# Designing a minibinder along the edge of a DUF503 protein

The surface this binder covers is an exposed stretch of β-strand and a neighbouring helix on a DUF503 domain-containing protein from a Chloroflexota bacterium. The strand offers backbone hydrogen bonds amid alternating nonpolar and charged side chains, while the helix presents a tyrosine and acidic groups.

The target sequence: MYIGSCRLTFRLHGNDSLKGKRQVSRSLIERFRQRFNLAAAEVAAMDEHQRLVIGIACVSNEYSHAEEMLDKAVAFADNHNSEAELVDVERAVIAED

The starting 80-residue binder: MLVEIGRVTKKYDDGTEIEVVAYAPPGAELSPESIRAARAVFFDANGKPLESVESYSKERGRAFEALPREAREALERDMQ

Here is the predicted structure of the unmutated complex.
Amino acid sequence: MYIGSCRLTFRLHGNDSLKGKRQVSRSLIERFRQRFNLAAAEVAAMDEHQRLVIGIACVSNEYSHAEEMLDKAVAFADNHNSEAELVDVERAVIAED
Amino acid sequence: MLVEIGRVTKKYDDGTEIEVVAYAPPGAELSPESIRAARAVFFDANGKPLESVESYSKERGRAFEALPREAREALERDMQ
């Protein structure tokens, strides 16, 4: 069994409210869940207006499939929205037997 | 556009192995500050991947610092 995880950090250019941040966060999280079949949540920087940190996770029986699911999610995050610039990615795939 | 600027493979006495690859914009030399992205893969003695860690950051030096200690040490050996 393989577990994939990824921590995505976005800069929210021009955002000055937690309400505006929440709208961006909700949109990204829903897309990860619906289109990519990933577990997703905001996991850090909860009180920062211009920084959004989303965690995603998946499970697979194949190492390469877990890598592929994360690759697609990162590519989407990097090209999705000019309001939310992807600035940092930390990801792992771990064998859990 | 990122290109490979460093690649290190280290095999340990117990047969386990680490492979580390570092990426940066063209023309960069291998250094902690120049690395924009990096990938480390740990293998068991039979060549099965146990763990992969990958980092990317637009912030100078952060992608290198996010690597596991073993991966950082392997790359630093080639920076001398």

Each candidate mutates the incumbent, the best design so far, and is compared with it. All structures and outcomes here are predictions from a model, untested at the bench.

## 1. What happens with Tyr56 to Met and Ser57 to Gly?

In a binder loop, Tyr56 rests against target Val89 and pairs with its backbone, while Ser57 hydrogen-bonds to target Asp88. Predicted affinity decreases sharply, and no reliable binding pose emerges. Losing the ring, losing the hydroxyl of Ser57 or loosening the loop could each contribute.

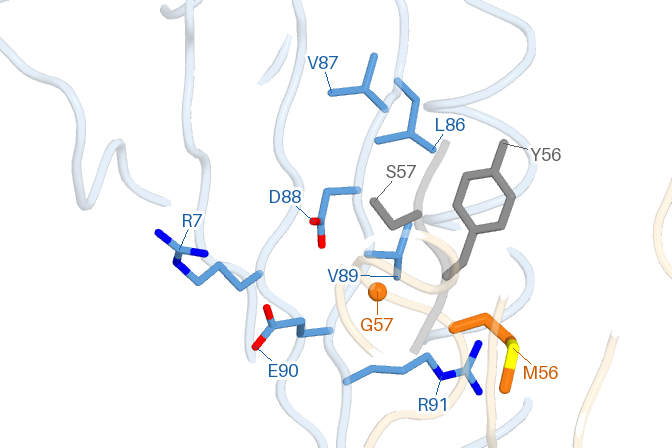
Tyr56 to Met and Ser57 to Gly, overlaid on the earlier pose near target Asp88 and Val89, with old side chains gray, new ones orange and target residues blue. Only one of the repeated predictions is pictured each time, with dashes for its possible hydrogen bonds; a bond that most other predictions lack is treated as absent in the text.

## 2. How does Val41 to Phe fare?

Val41, on a binder strand, only grazes target Tyr63. The mutation is predicted to be harmless but no help. Phenylalanine also just brushes Tyr63, so its bulk seems to add little. Binder Pro49 gains a backbone hydrogen bond to target Tyr2, while binder Arg39 loses its bonds to Tyr63 and Glu67.

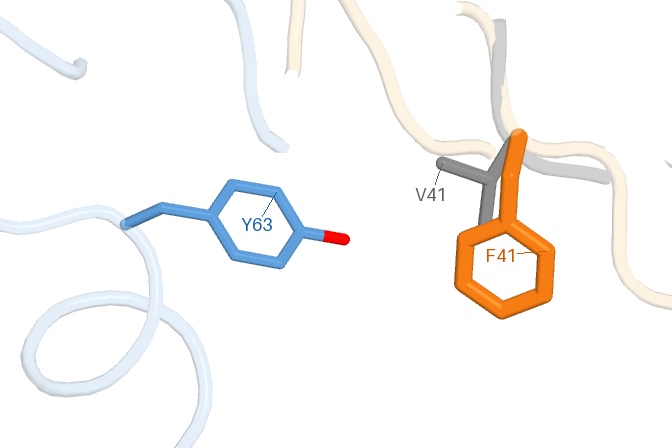
Val41 to Phe beside target Tyr63.

## 3. What about shortening Glu54 to Asp?

The binder's loop residue Glu54 meets target Arg91 through backbone pairing, packing and a salt bridge, but also lies near the like-charged target Glu67. The candidate is a poorer predicted binder. Aspartate keeps the same contacts, so they do not explain the decline.

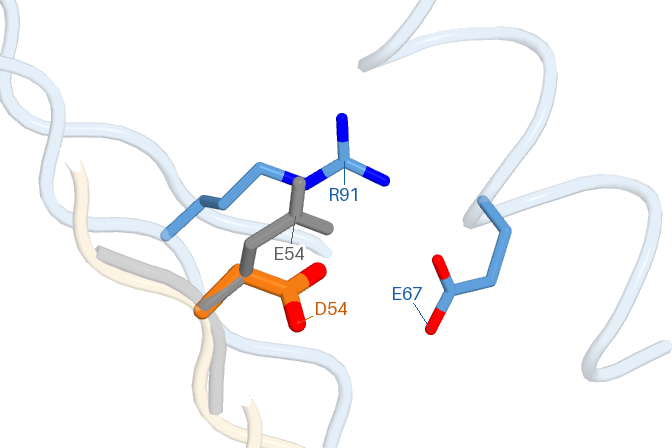
Glu54 to Asp with target Glu67 and Arg91.

## 4. Does Leu50 to Val make a difference?

Leu50 sits on the binder's pairing strand, hydrogen-bonded backbone to backbone with target Ala95. Predicted affinity is essentially unchanged. Valine keeps that bond, which needs no particular side chain, although binder Glu51 stops packing against target Ile94.

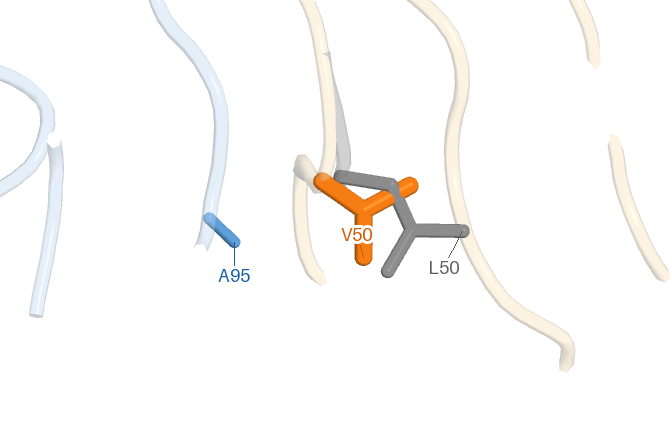
Leu50 to Val opposite target Ala95.

## 5. What does Arg62 to Phe do?

From the binder's helix, Arg62 forms a salt bridge with target Asp88 and sits near the like-charged target Arg51. The mutation is predicted to be very harmful, and the model cannot place the binder with confidence. The salt bridge probably matters more than any repulsion, and a nonpolar ring cannot replace it.

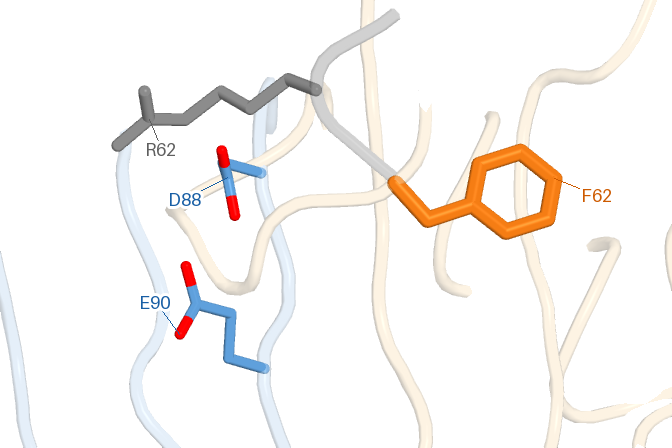
Arg62 to Phe, overlaid on the earlier pose near target Asp88 and Glu90.

## 6. How does the loop respond to Glu54 to Pro?

Binder Glu54 engages target Arg91 with both side chain and backbone. This candidate is far inferior by the score and has no dependable pose. Proline lacks a backbone NH and restricts the chain's shape, either of which could disrupt the pairing with Arg91.

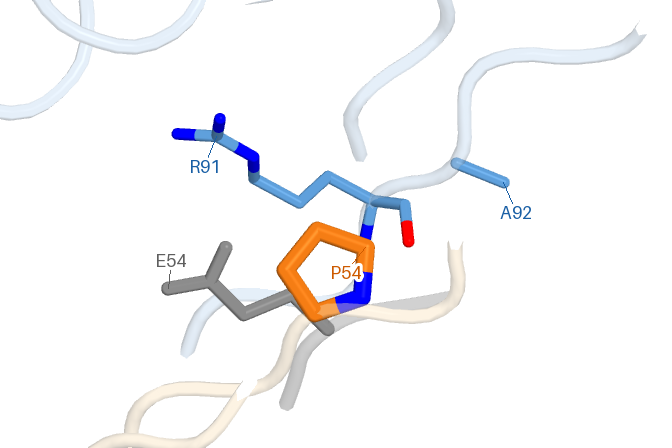
Glu54 to Pro near target Arg91 and Ala92.

## 7. What follows from Ser57 to Trp?

The binder's small Ser57 hydrogen-bonds to target Asp88. With tryptophan, predicted affinity decreases steeply and the binder's position becomes uncertain. The bulky ring likely cannot reproduce serine's close polar contact.

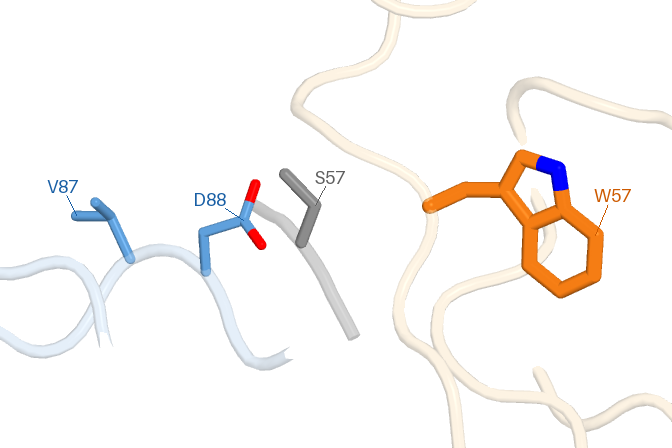
Ser57 to Trp, overlaid on the earlier pose beside target Val87 and Asp88.

## 8. How do Glu51 to Lys and Tyr56 to Phe fare together?

Glu51, on the binder's pairing strand, lies against target Ile94, and binder Tyr56 packs and pairs with target Val89. The pair is predicted to be helpful, and this candidate becomes the incumbent. Phe56 preserves the Val89 contacts, while Lys51 only skims target Val93 and Ile94. Trading a negative charge for a positive one may suit this acidic surface, but the two mutations cannot be separated here.

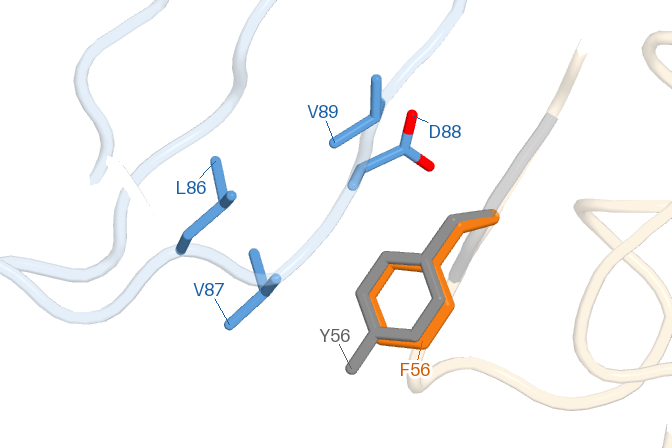
Tyr56 to Phe beside target Leu86 through Val89.

## 9. Where does Glu54 to Ser lead?

Binder Glu54 bridges to target Arg91 while sitting close to the negative target Glu67. Predicted affinity increases, and Ser54 is carried forward. Serine retains the backbone bond and packing with Arg91, shedding both the salt bridge and the like-charge encounter. Elsewhere, binder Arg39 bridges to target Asp71, Pro49 bonds to target Tyr2, and Phe56 packs on target Asp88. Given the aspartate and proline results, the position seems to prefer a neutral residue with an ordinary backbone.

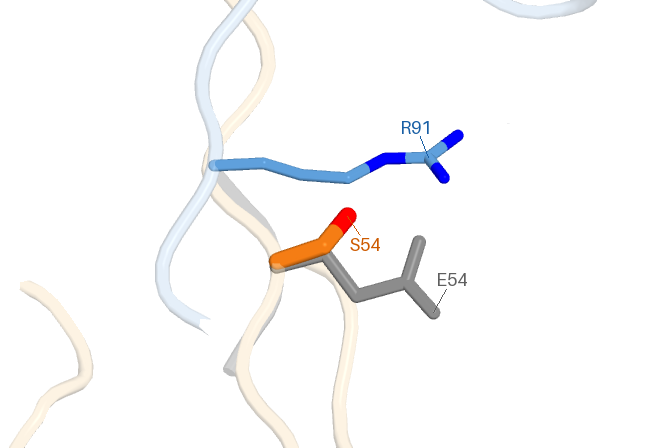
Glu54 to Ser beside target Arg91.

## 10. What is the effect of Ser55 to Asp?

Ser55, in the same binder loop, makes only glancing contact with target Val89. The candidate is a much poorer predicted binder, with no trustworthy pose. A new negative charge near target Asp88 and Glu90 is a plausible cause.

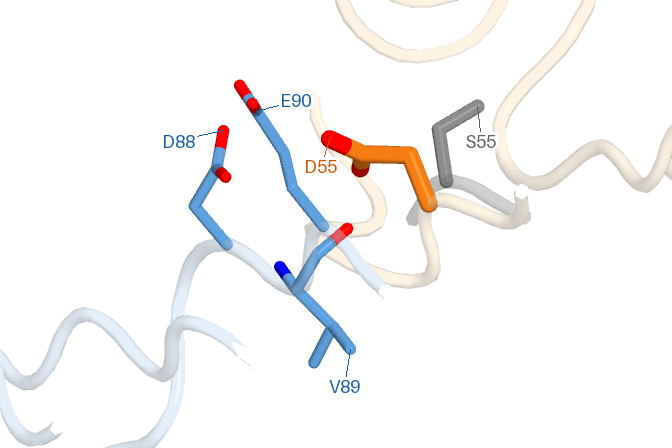
Ser55 to Asp, overlaid on the earlier pose near target Asp88, Val89 and Glu90.

## 11. What comes of Leu50 to Ile with Ser52 to Phe?

On the binder's strand, Leu50 pairs with target Ala95. Ser52 pairs with target Val93, packs on target Tyr63, and hydrogen-bonds to Tyr63 and Glu67. The combination is inferior by the score.

Both backbone pairings survive, and Phe52 packs against Tyr63 and Val93, but serine's side-chain hydrogen bonds disappear. New contacts form elsewhere, including a salt bridge from binder Glu59 to target Arg11, while the Arg39 bridge to Asp71 is lost. Since position 50 tolerates valine, Phe52 is the likelier cause, though it is not tested alone.

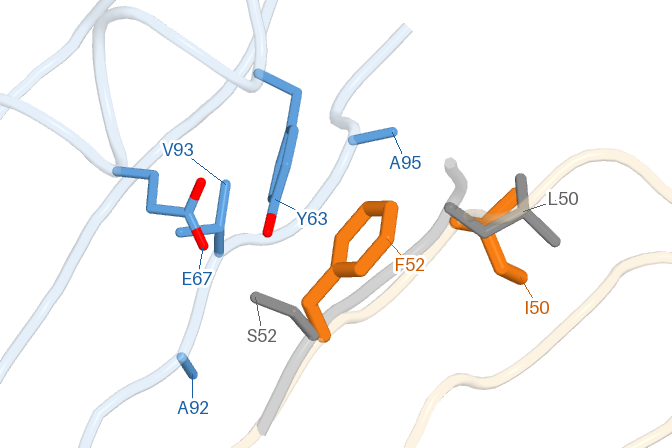
Ser52 to Phe and Leu50 to Ile with target Tyr63, Glu67, Ala92, Val93 and Ala95.

## 12. How does Ser57 to Arg play out?

Binder Ser57 offers its hydroxyl to target Asp88. Arginine is predicted to be strongly harmful. It does form salt bridges with target Asp88 and Glu90 and a hydrogen bond to the Val89 backbone. However, binder Arg62 loses its bridge to Asp88, and binder Arg39 its bridge to Asp71. The newcomer may be displacing a more valuable contact.

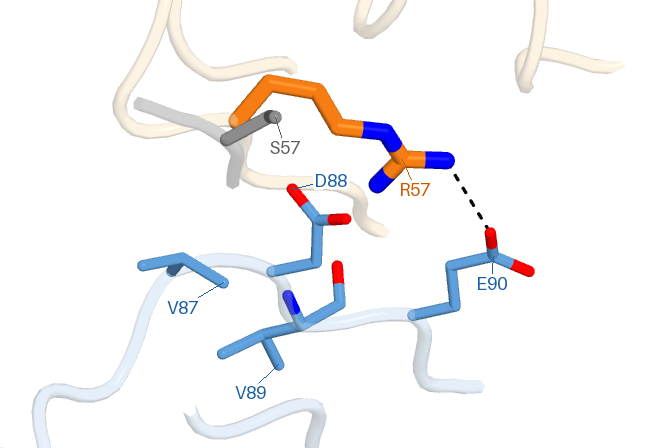
Arg57 replacing Ser57 beside target Val87 through Glu90.

## 13. Does the larger swap of Leu50 to Trp matter?

Binder Leu50 touches target Ala95 through its backbone. The score is about level, and the incumbent stays. Tryptophan keeps that bond, again suggesting the side chain matters little. Binder Arg39 trades its bridge to target Asp71 for a hydrogen bond to Tyr63, and Pro49 lets go of target Tyr2.

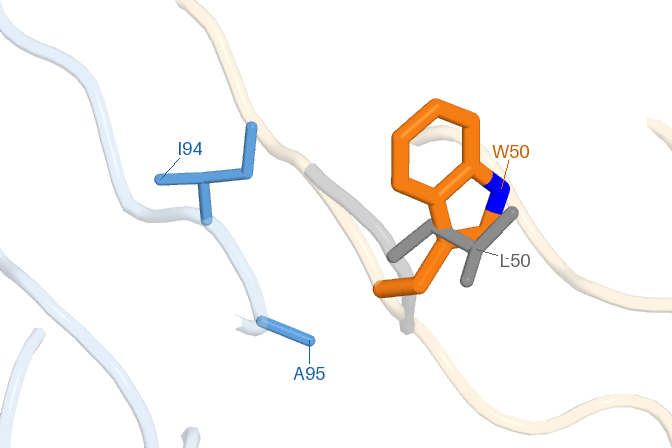
Leu50 to Trp near target Ile94 and Ala95.

## 14. What changes with Arg39 to Phe?

Arg39 reaches from a binder strand to form a salt bridge with target Asp71, near the like-charged target Arg91. Predicted affinity decreases markedly. Phenylalanine makes only faint contact with target Tyr63 and Glu67, and the Pro49 bond to Tyr2 and Phe56 packing on Asp88 also go. Arginine's individual contacts have come and gone harmlessly in other candidates, so what counts may be its positive charge facing the acidic helix.

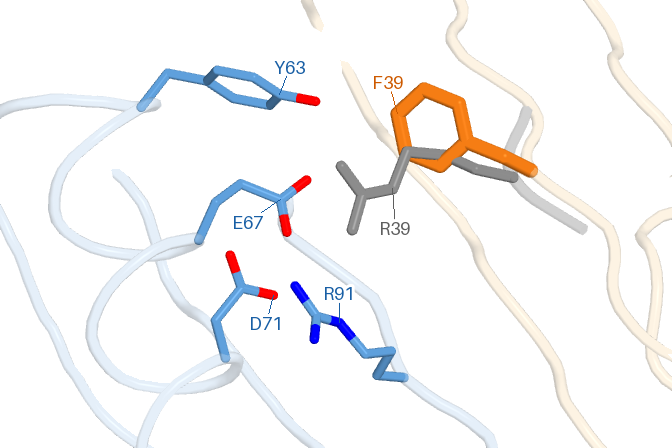
Arg39 to Phe with target Tyr63, Glu67, Asp71 and Arg91.

## 15. What if Phe56 to Tyr restores the original residue?

Binder Phe56 lies across target Val87, Asp88 and Val89, pairing with the Val89 backbone. The reversion is predicted to be neutral, and Phe56 stays. Tyrosine keeps only the Val89 contacts, which appear sufficient. This hints that Lys51 drove the gain in candidate 8, although position 54 has changed since.

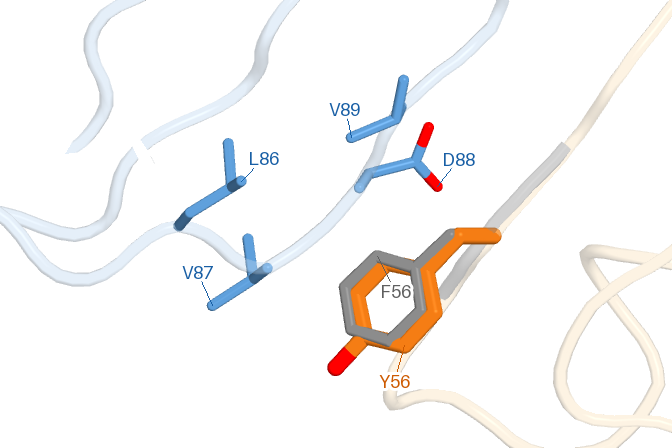
Phe56 to Tyr beside target Leu86 through Val89.

## 16. How does the design respond to Ser55 to Pro?

Binder Ser55 scarcely reaches target Val89. The candidate is superior by the score and becomes the incumbent. Proline's contact is just as faint, so contacts do not explain the gain. It may hold the loop in a suitable shape without adding aspartate's negative charge.

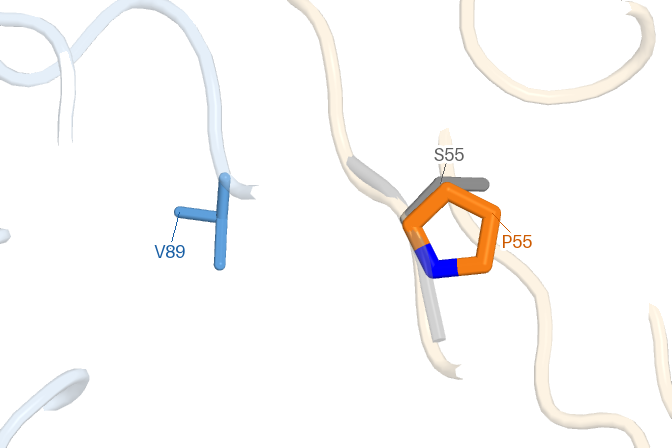
Ser55 to Pro near target Val89.

## What this target wants from a binder

Candidate 16 is the best design, carrying Glu51 to Lys, Glu54 to Ser, Ser55 to Pro and Tyr56 to Phe. It is a far better predicted binder than the start, with a confidently modelled interface.

Its sequence: MLVEIGRVTKKYDDGTEIEVVAYAPPGAELSPESIRAARAVFFDANGKPLKSVSPFSKERGRAFEALPREAREALERDMQ

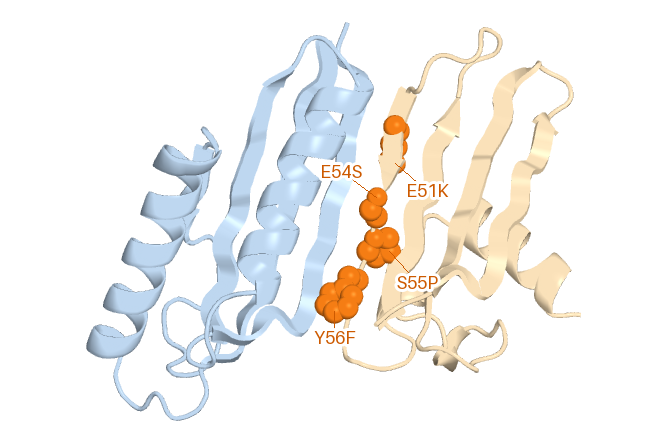
The final complex, with the target pale blue, the binder pale orange and the mutated side chains as orange spheres.

The predictions favor a binder that pairs backbones along the target's strand: binder positions 50, 52, 54, 56 and 58 meet target Ala95, Val93, Arg91, Val89 and Val87. Position 50 accepts nonpolar side chains of varied size, and either aromatic residue tried at 56 serves. Serine is favored at 54 and 57, and probably at 52. Proline suits 55, and lysine may help at 51.

Around that pairing, the predictions favor positive charges facing the target's acids: binder Arg39 with Glu67 and Asp71, and Arg62 with Asp88. Binder Lys48 and Lys58 also bridge to target Asp97 and Glu85, though neither is varied here. The changes to avoid, by these predictions, are acids at 54 or 55, proline at 54, large side chains at 57, and a nonpolar ring in place of Arg39 or Arg62.